The binder covered a mostly helical surface near the C-terminal end of the target, a bacterial Abi-like protein. Lysines and polar side chains lay there among small hydrophobic patches, and a loop leading into a helix exposed a short stretch of backbone. The binder was a minibinder of 64 residues. All structures and effects on binding described here were inferred by computation, and none was observed experimentally.

Target sequence: MNSTQLNQIFQTLSFERMQTYENKTKTREQAVELYLWNAQISGAFLFPLHICEVTIRNAIAEILYTQYGSNWVNNHMFINSLPNHPKPKYNQRTDLDKATKQHTLNYIPKIIPELNFVFWQAMLTQRHDTRLWNSQFQLIFPHANLSRSVQKNREHLHNDLDIVRRLRNRIAHHEPIFDEKLLSIYNKIIKIIGYRCQETANWVASHQTVTTLIAQKPKI

Starting binder sequence: MLTPEERATLEEALRRLEAGEDDDDNPTQIKAVDILNRAGFRGDSAAEIMDFIRKLLAADDEAR

Backbone model:
């Protein structure tokens, strides 16, 4: 690639955006290679991330159905169990209200997709131990580590999902992820899916391209 | 049963991890992760990886 081609690419992607990659490389050609790889690995993560999010969402929706009934989004006990933090903190109760308000007939299958990943992650907090997790965690996540207590498993899952969610957000915003512990985060994703279903984890592991692309990371 | 290549990969990955070499972009580590996940591994820490490798190697020894 010649200097004219490199300059046209830098101008199109913006010099400011490319500076992050230049700071980690010795030449502009290497910066373009790293940028390309960062975009490719970001795309490769979307499949495992998608399955992870759907797995967690559906598992938690199942426990909510069991505990609060078929109309759990309107159940007063459930709504009051959610924190109602003033701005700028995340407000889980407001998010539920917004999602419910968008649907005139309270169709749970249509409300569930309107709730962001952070809503489902926030269900994995200590405040829900008594009603949900102490009795139902092992039923919902039958392959979680049996040598740990339910509370430790729930806490580990919450913290692992926080790491996974932060990576997902960086990918969604087209941010650099080349400096993340990508193999470790990939393993967390497979582990989390496997807590719910080993065959689904195997299926994802067999079709993903994350590990191939990590092996192809440009040497800098 | 592990192929000879798979066994060699897991043995080297175990040696590296026991020595404290936990580099996410090492080719042997990446290959080992693929082998482990196909064998049903569901962990993400160095300690968990080492334990699972030891179990696979022990099972391979018994199958011989």
């Amino acid at each position: 690639m010649n200097s004219t081609q490199l300059n046209q690419i830098f101008q199109t992607l913006s010099f400011e955006r490319m500076q992050t990659y230049e700071n980690k490389t010795k030449t502009r050609e290497q910066a373009v290679e790293l940028y390309l790889w960062n975009a490719q690995i970001s795309g490769a993560f979307l499949f495992p991330l998608h399955i992870c999010e759907v797995t967690i969402r559906n598992a938690i929706a199942e426990i909510l159905y069991t505990q609060y009934g078929s109309n759990w989004v309107n159940n007063h006990m459930f709504i009051n169990s959610l924190p109602n933090h003033p701005k700028p903190k995340y407000n889980q109760r407001t998010d539920l209200d917004k999602a419910t308000k968008q649907h005139t007939l309270n169709y749970i299958p249509k409300i569930i997709p309107e709730l962001n990943f952070v809503f489902w992650q926030a269900m994995l907090t200590q405040r829900h131990d008594t009603r949900l997790w102490n009795s139902q965690f092992q039923l919902i996540f039958p392959h979680a580590n049996l040598s740990r207590s339910v509370q430790k498993n729930r806490e580990h899952l919450h913290n692992d999902l926080d790491i996974v969610r932060r990576l997902r957000n960086r990918i969604a915003h087209h941010e650099p992820i080349f400096d993340e512990k990508l193999l470790s985060i990939y393993n967390k994703i497979i582990k989390i899916i496997g807590y719910r279903c080993q065959e689904t984890a195997n299926w994802v592991a067999s079709h993903q391209t994350v590990t191939t692309l990590i092996a192809q990371k440009p040497k800098i | 049963m592990l192929t000879p290549e798979e066994r060699a990969t897991l043995e080297e990955a175990l040696r590296r991890l026991e020595a404290g070499e936990d580099d996410d972009d090492n080719p042997t580590q990446i290959k080992a992760v693929d082998i482990l996940n196909r064998a049903g591994f569901r962990g993400d820490s160095a300690a968990e990886i080492m334990d699972f490798i030891r179990k696979l190697l022990a099972a391979d020894d018994e199958a011989r």

In the starting model, binder Asp24 lay in a loop against target residues Lys181 to Ser184. From the binder's second helix, Ile30 packed against target Thr211, Ile214 and Ala215, Val33 rested on Leu183, and Asp34 and Asn37 hydrogen-bonded to Thr211 and Asn187, respectively. In the following loop, binder Arg42 extended from target Ile190 to Asn202. Binder Asp44 formed salt bridges with target Lys188 and Lys191 while sitting near the like-charged Asp160. Each candidate was built on, and compared with, the best design up to that point, called the baseline.

The first candidate carried D24E, and predicted binding was essentially unchanged. Binder Asp24 had packed against target Lys181 and Leu183 and hydrogen-bonded to the backbone of Leu182, Leu183 and Ser184. Glutamate reproduced these contacts. Carboxylates are well suited to the free amide groups at the start of a helix, and the binder loop apparently had room for the extra methylene. The starting design remained the baseline.

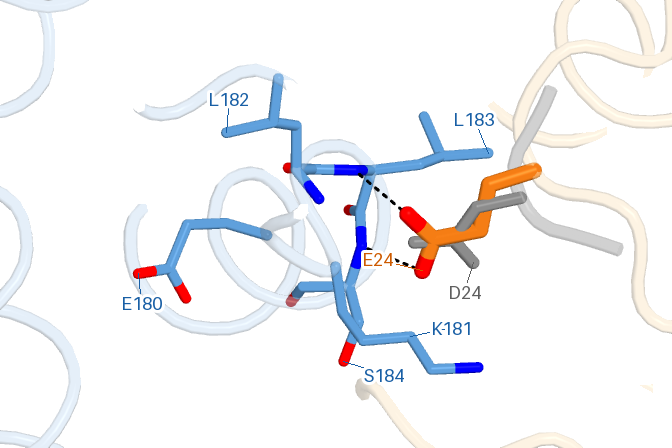
D24E beside target residues Glu180 to Ser184, with the old side chain in gray, the new one in orange and the target's residues in blue. These views use one predicted model apiece and draw its polar contacts as dashes; a bond that most other predictions lack is treated as absent in the text.

D24F was computed to be unfavorable. The candidate could not be placed reliably on the target, so its contacts were unknown. A phenyl ring might pack against target Leu183, but it cannot replace the hydrogen bonds that aspartate made to the target backbone, and their loss was the likely cost.

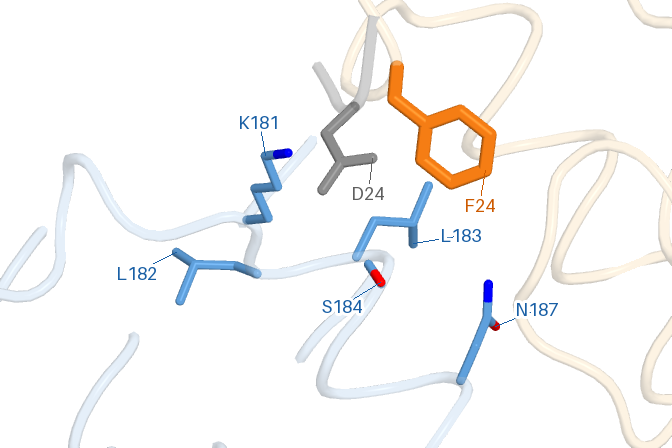
D24F near target Lys181, Leu182, Leu183, Ser184 and Asn187.

With I30W, predicted binding was weaker. Binder Ile30 had sat on the patch formed by target Thr211, Ile214 and Ala215, whereas the tryptophan candidate had no well-defined binding mode. Both side chains are hydrophobic, which suggested a problem of shape: a broad, rigid indole may not fit where a compact branched side chain did.

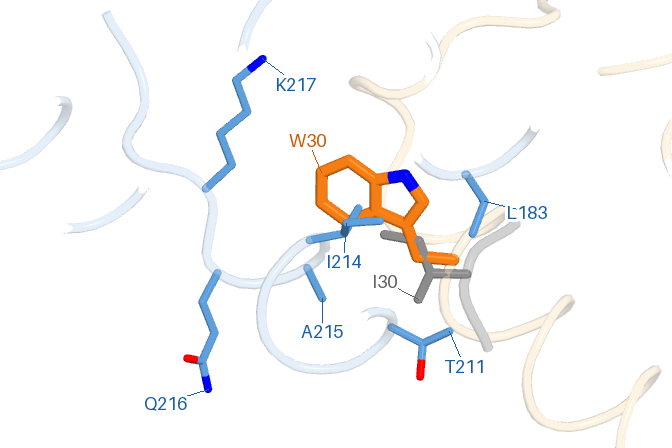
I30W with target Leu183, Thr211, Ile214 and Ala215.

The R42L candidate was also predicted to bind more weakly. Binder Arg42 had lain along target Ile190, Lys191 and Ala201 and hydrogen-bonded to Gln198 and Asn202. With leucine, the model did not settle on a position for the binder. Leucine offers nonpolar surface but is much shorter and has no polar tip, so it probably covered too little of this site.

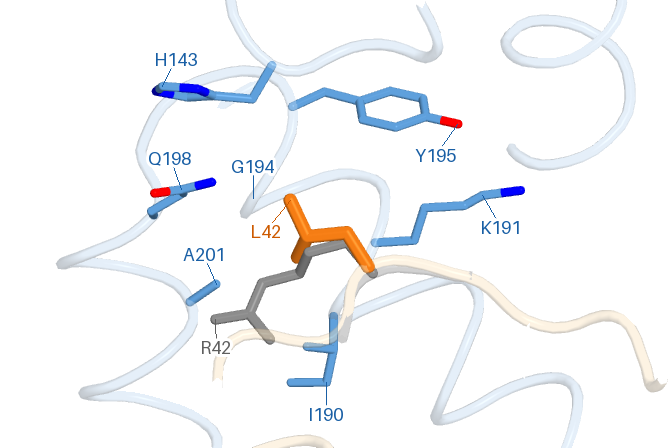
R42L among target Ile190, Lys191, Gly194, Tyr195, Gln198 and Ala201.

Combining D24F with D44L was computed to be strongly unfavorable, and the arrangement of the complex became uncertain. The pair removed both the carboxylate that bound the target backbone and the one that paired with target Lys188 and Lys191. Because the predicted loss exceeded that of D24F alone, binder Asp44 appeared to contribute. Any relief of its repulsion with target Asp160 did not seem to make up for the salt bridges.

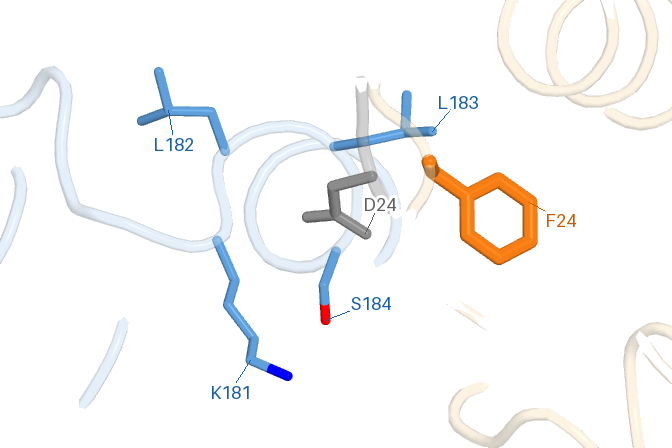
D24F beside target Lys181 to Ser184, with the variant laid onto the earlier design's pose.

I30L weakened predicted binding. Leucine has the same mass as isoleucine and similar hydrophobicity, but it branches one carbon farther from the backbone. The original packing on target Thr211, Ile214 and Ala215 gave way to a poorly determined complex. Together with the tryptophan result, this suggested that the patch was sensitive to the exact shape of the side chain.

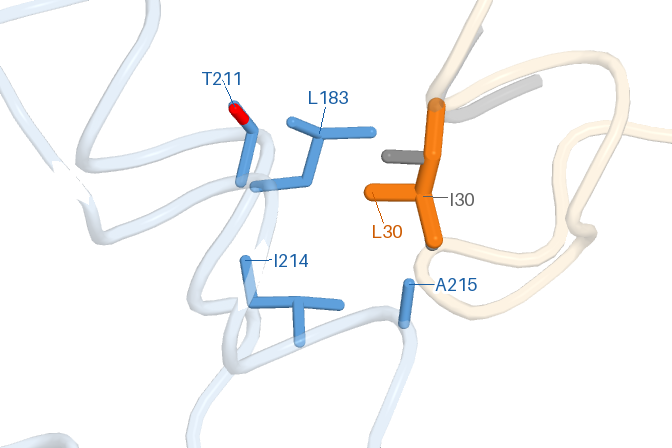
I30L facing target Leu183, Thr211, Ile214 and Ala215.

For R42Q, predicted binding was much weaker, and no dependable model of the complex emerged. Glutamine can form hydrogen bonds, but it lacks the length and the broad, flat end of arginine. A polar and a nonpolar replacement had now both been unfavorable, so reach and covered surface may have mattered more at binder position 42 than polarity.

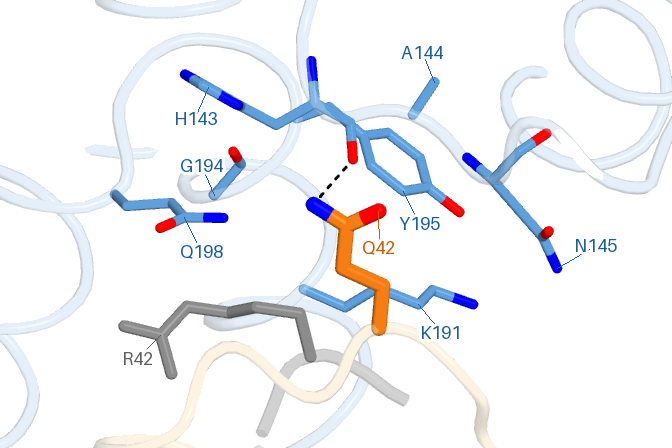
R42Q near target Lys191, Gly194, Tyr195 and Gln198.

D24W was computed to be unfavorable and left the binder's placement unresolved. The indole can donate a hydrogen bond, but it cannot act as an acceptor in the way a carboxylate does. As with phenylalanine, added bulk seemed to be no substitute for bonding to the backbone of target Leu182 to Ser184. The baseline was still the starting design.

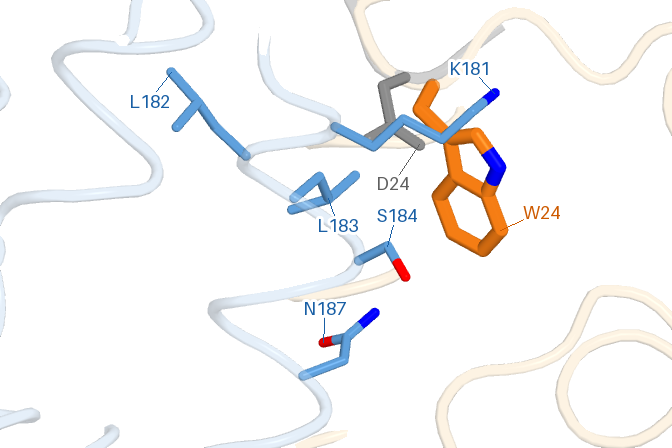
D24W beside target Lys181 to Ser184 and Asn187.

R38M gave stronger predicted binding. Arg38, in the binder's second helix, had made no persistent contact with the target, whereas methionine packed against target Ala205 and Ser206. A flexible, uncharged side chain can settle on such small residues without the cost of removing water from a charged group, which plausibly explained the gain. This candidate became the baseline.

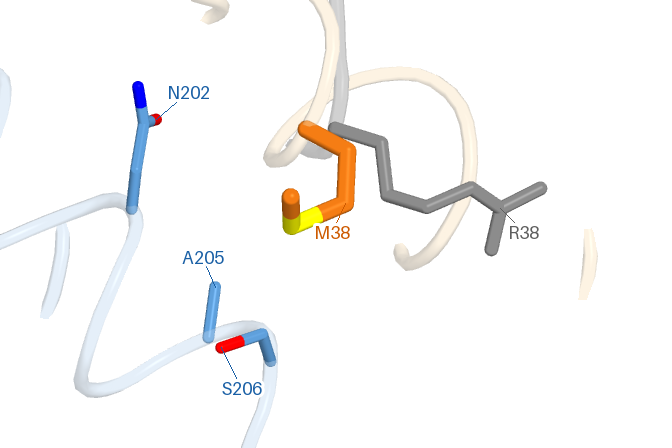
R38M with target Asn202, Ala205 and Ser206.

The next candidate combined D24E, D25T and F52A, and the set was computed to be favorable. Contacts at the mutated positions did not explain the result. Binder Glu24 kept the interactions of aspartate, Thr25 only grazed target Ile214 and Lys217 as Asp25 had, and position 52 in the third helix stayed out of steady contact.

The gains appeared elsewhere. The backbone of binder Gly43 hydrogen-bonded to target Asn187, that of Asp44 bonded to target Ser184, and binder Glu48 formed a salt bridge with target Lys191. The binder may have settled slightly differently, but no single mutation could be credited, and D24E alone had been neutral earlier. All three were carried into the baseline.

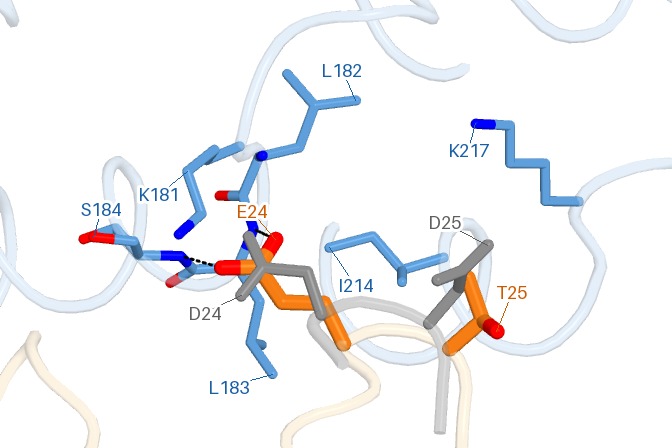
D24E and D25T with target Lys181 to Ser184, Ile214 and Lys217.

Predicted binding was stronger with V33A. In the baseline, binder Val33 packed against target Leu183 and Asn187, and alanine retained only the Leu183 contact. Binder Asp22 gained a salt bridge with target Lys181, while the bond from binder Gly43 to target Asn187 was lost. This exchange did not clearly account for the gain, although alanine favors helices more than valine does and may also have eased a tight fit. The mutation was retained.

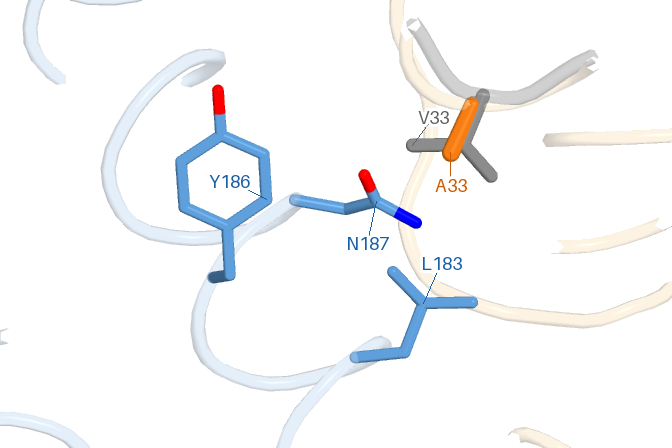
V33A facing target Leu183, Tyr186 and Asn187.

E24D, Q29F and D44Q together were computed to be strongly unfavorable, and the binder no longer had a credible docked position. Aspartate and glutamate had been interchangeable at binder position 24 in the starting design, making that reversion the least likely cause. Q29F put a large ring on the second helix where glutamine had only brushed target Leu183. D44Q removed the charge that paired with target Lys188 and Lys191. Either could have been responsible, and the baseline was kept.

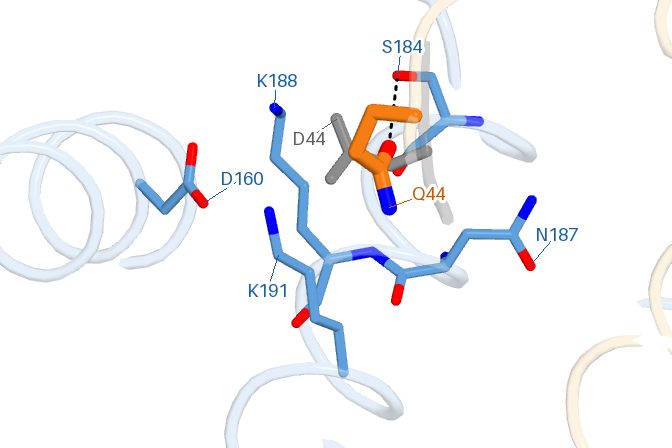
D44Q among target Asp160, Ser184, Asn187, Lys188 and Lys191.

Pairing R42K with E48L made predicted binding much weaker, and the resulting model was too uncertain to assign contacts. In the baseline, binder Arg42 packed against target Ile190 and Lys191 and hydrogen-bonded to Asn202, while binder Glu48 formed a salt bridge with Lys191. Lysine kept the positive charge but not the flat guanidinium group, and leucine could not form the salt bridge. Both mutations thus altered partners of target Lys191, though their effects could not be separated. Neither was adopted.

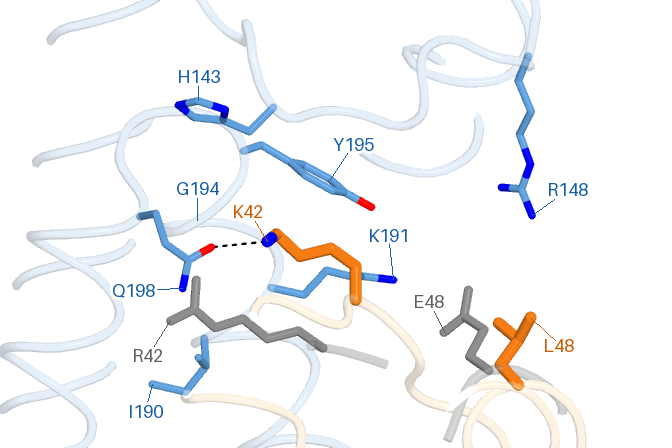
R42K and E48L near target Ile190, Lys191, Gly194, Tyr195 and Gln198.

E24H was computed to be unfavorable and was not carried forward. Histidine still packed against target Lys181 and Leu183, but it lost the packing on Ser184 and the hydrogen bonds to the backbone of Leu182, Leu183 and Ser184. Because much of the packing survived, this candidate supported the inference that the carboxylate's hydrogen bonds were the main contribution of binder position 24.

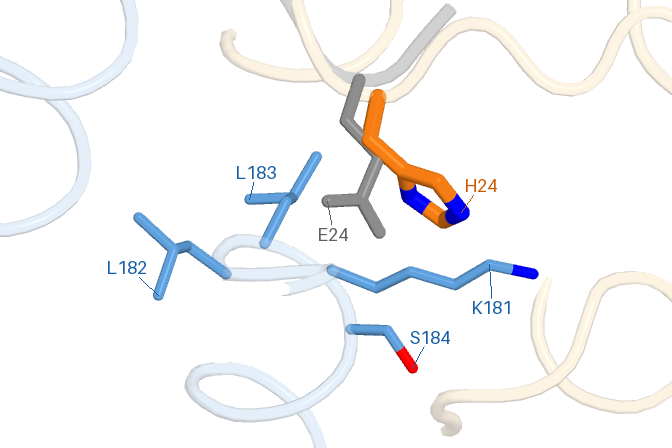
E24H beside target Lys181, Leu182, Leu183 and Ser184.

With D34N and R42Y together, predicted binding was stronger. Binder Asn34 gave up the hydrogen bond and packing that aspartate had made with target Thr211, and only skimmed Ala205. Binder Tyr42 lost arginine's contacts with target Ile190 and Asn202, but packed against Lys191, Gly194 and Tyr195. A glycine leaves an open spot on a helix surface where a flat ring can lie, which may explain why tyrosine was accommodated when leucine and glutamine were not.

Nearby, binder Met38 moved off target Ala205 to pack against Asn202 and hydrogen-bond to it through the backbone, and binder Thr25 came to rest on target Lys217. Neither mutation was tested alone, so the gain belonged to the pair, and both entered the baseline.

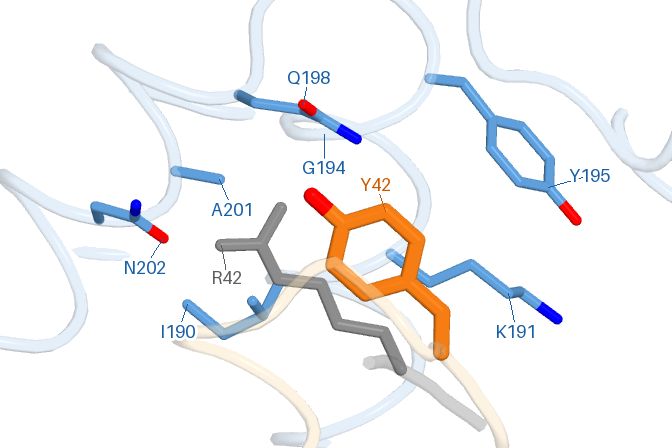
R42Y among target Ile190, Lys191, Gly194, Tyr195 and Asn202.

That candidate was the best design overall. It differed from the start by D24E, D25T, V33A, D34N, R38M, R42Y and F52A. Its predicted binding was much stronger than that of the starting design, and its interface was modelled with confidence.

Final binder sequence: MLTPEERATLEEALRRLEAGEDDETNPTQIKAANILNMAGFYGDSAAEIMDAIRKLLAADDEAR

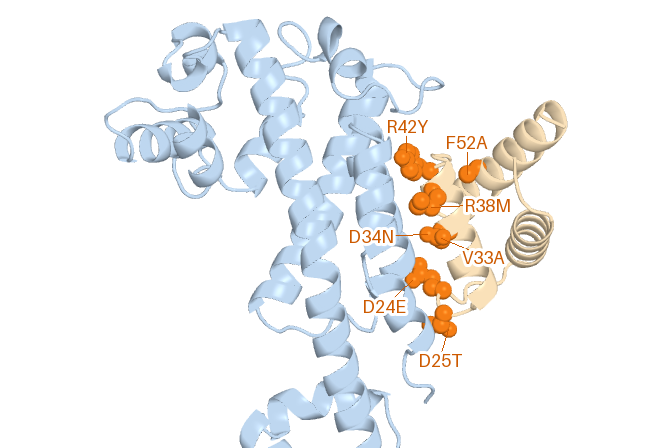
The final complex, with the target in pale blue, the binder in pale orange and the side chains that differ from the start as orange spheres.

Against this target, the predictions favored a carboxylate at binder position 24, either aspartate or glutamate, to bond with the backbone of target Leu182 to Ser184. They favored isoleucine at position 30 on the patch of target Thr211, Ile214 and Ala215. Position 42 suited a long side chain with a flat end, either arginine or, alongside Asn34, tyrosine lying over target Lys191, Gly194 and Tyr195. An acidic residue at position 44, facing target Lys188 and Lys191, also appeared useful, although it was only ever replaced together with other residues. Alanine was preferred to valine at position 33, and methionine to arginine at position 38. Binder Asn37 hydrogen-bonded to target Asn187 in both the starting and final models but was never varied.

The predictions argued against aromatic rings at position 24, leucine or tryptophan at position 30, and leucine or glutamine at position 42. They also disfavored the combinations that removed the acidic partners of target Lys188 and Lys191 at binder position 44 or 48. Added hydrophobic surface was favored where it made a new contact, as at position 38, and disfavored where it displaced the carboxylate bound to the target's backbone.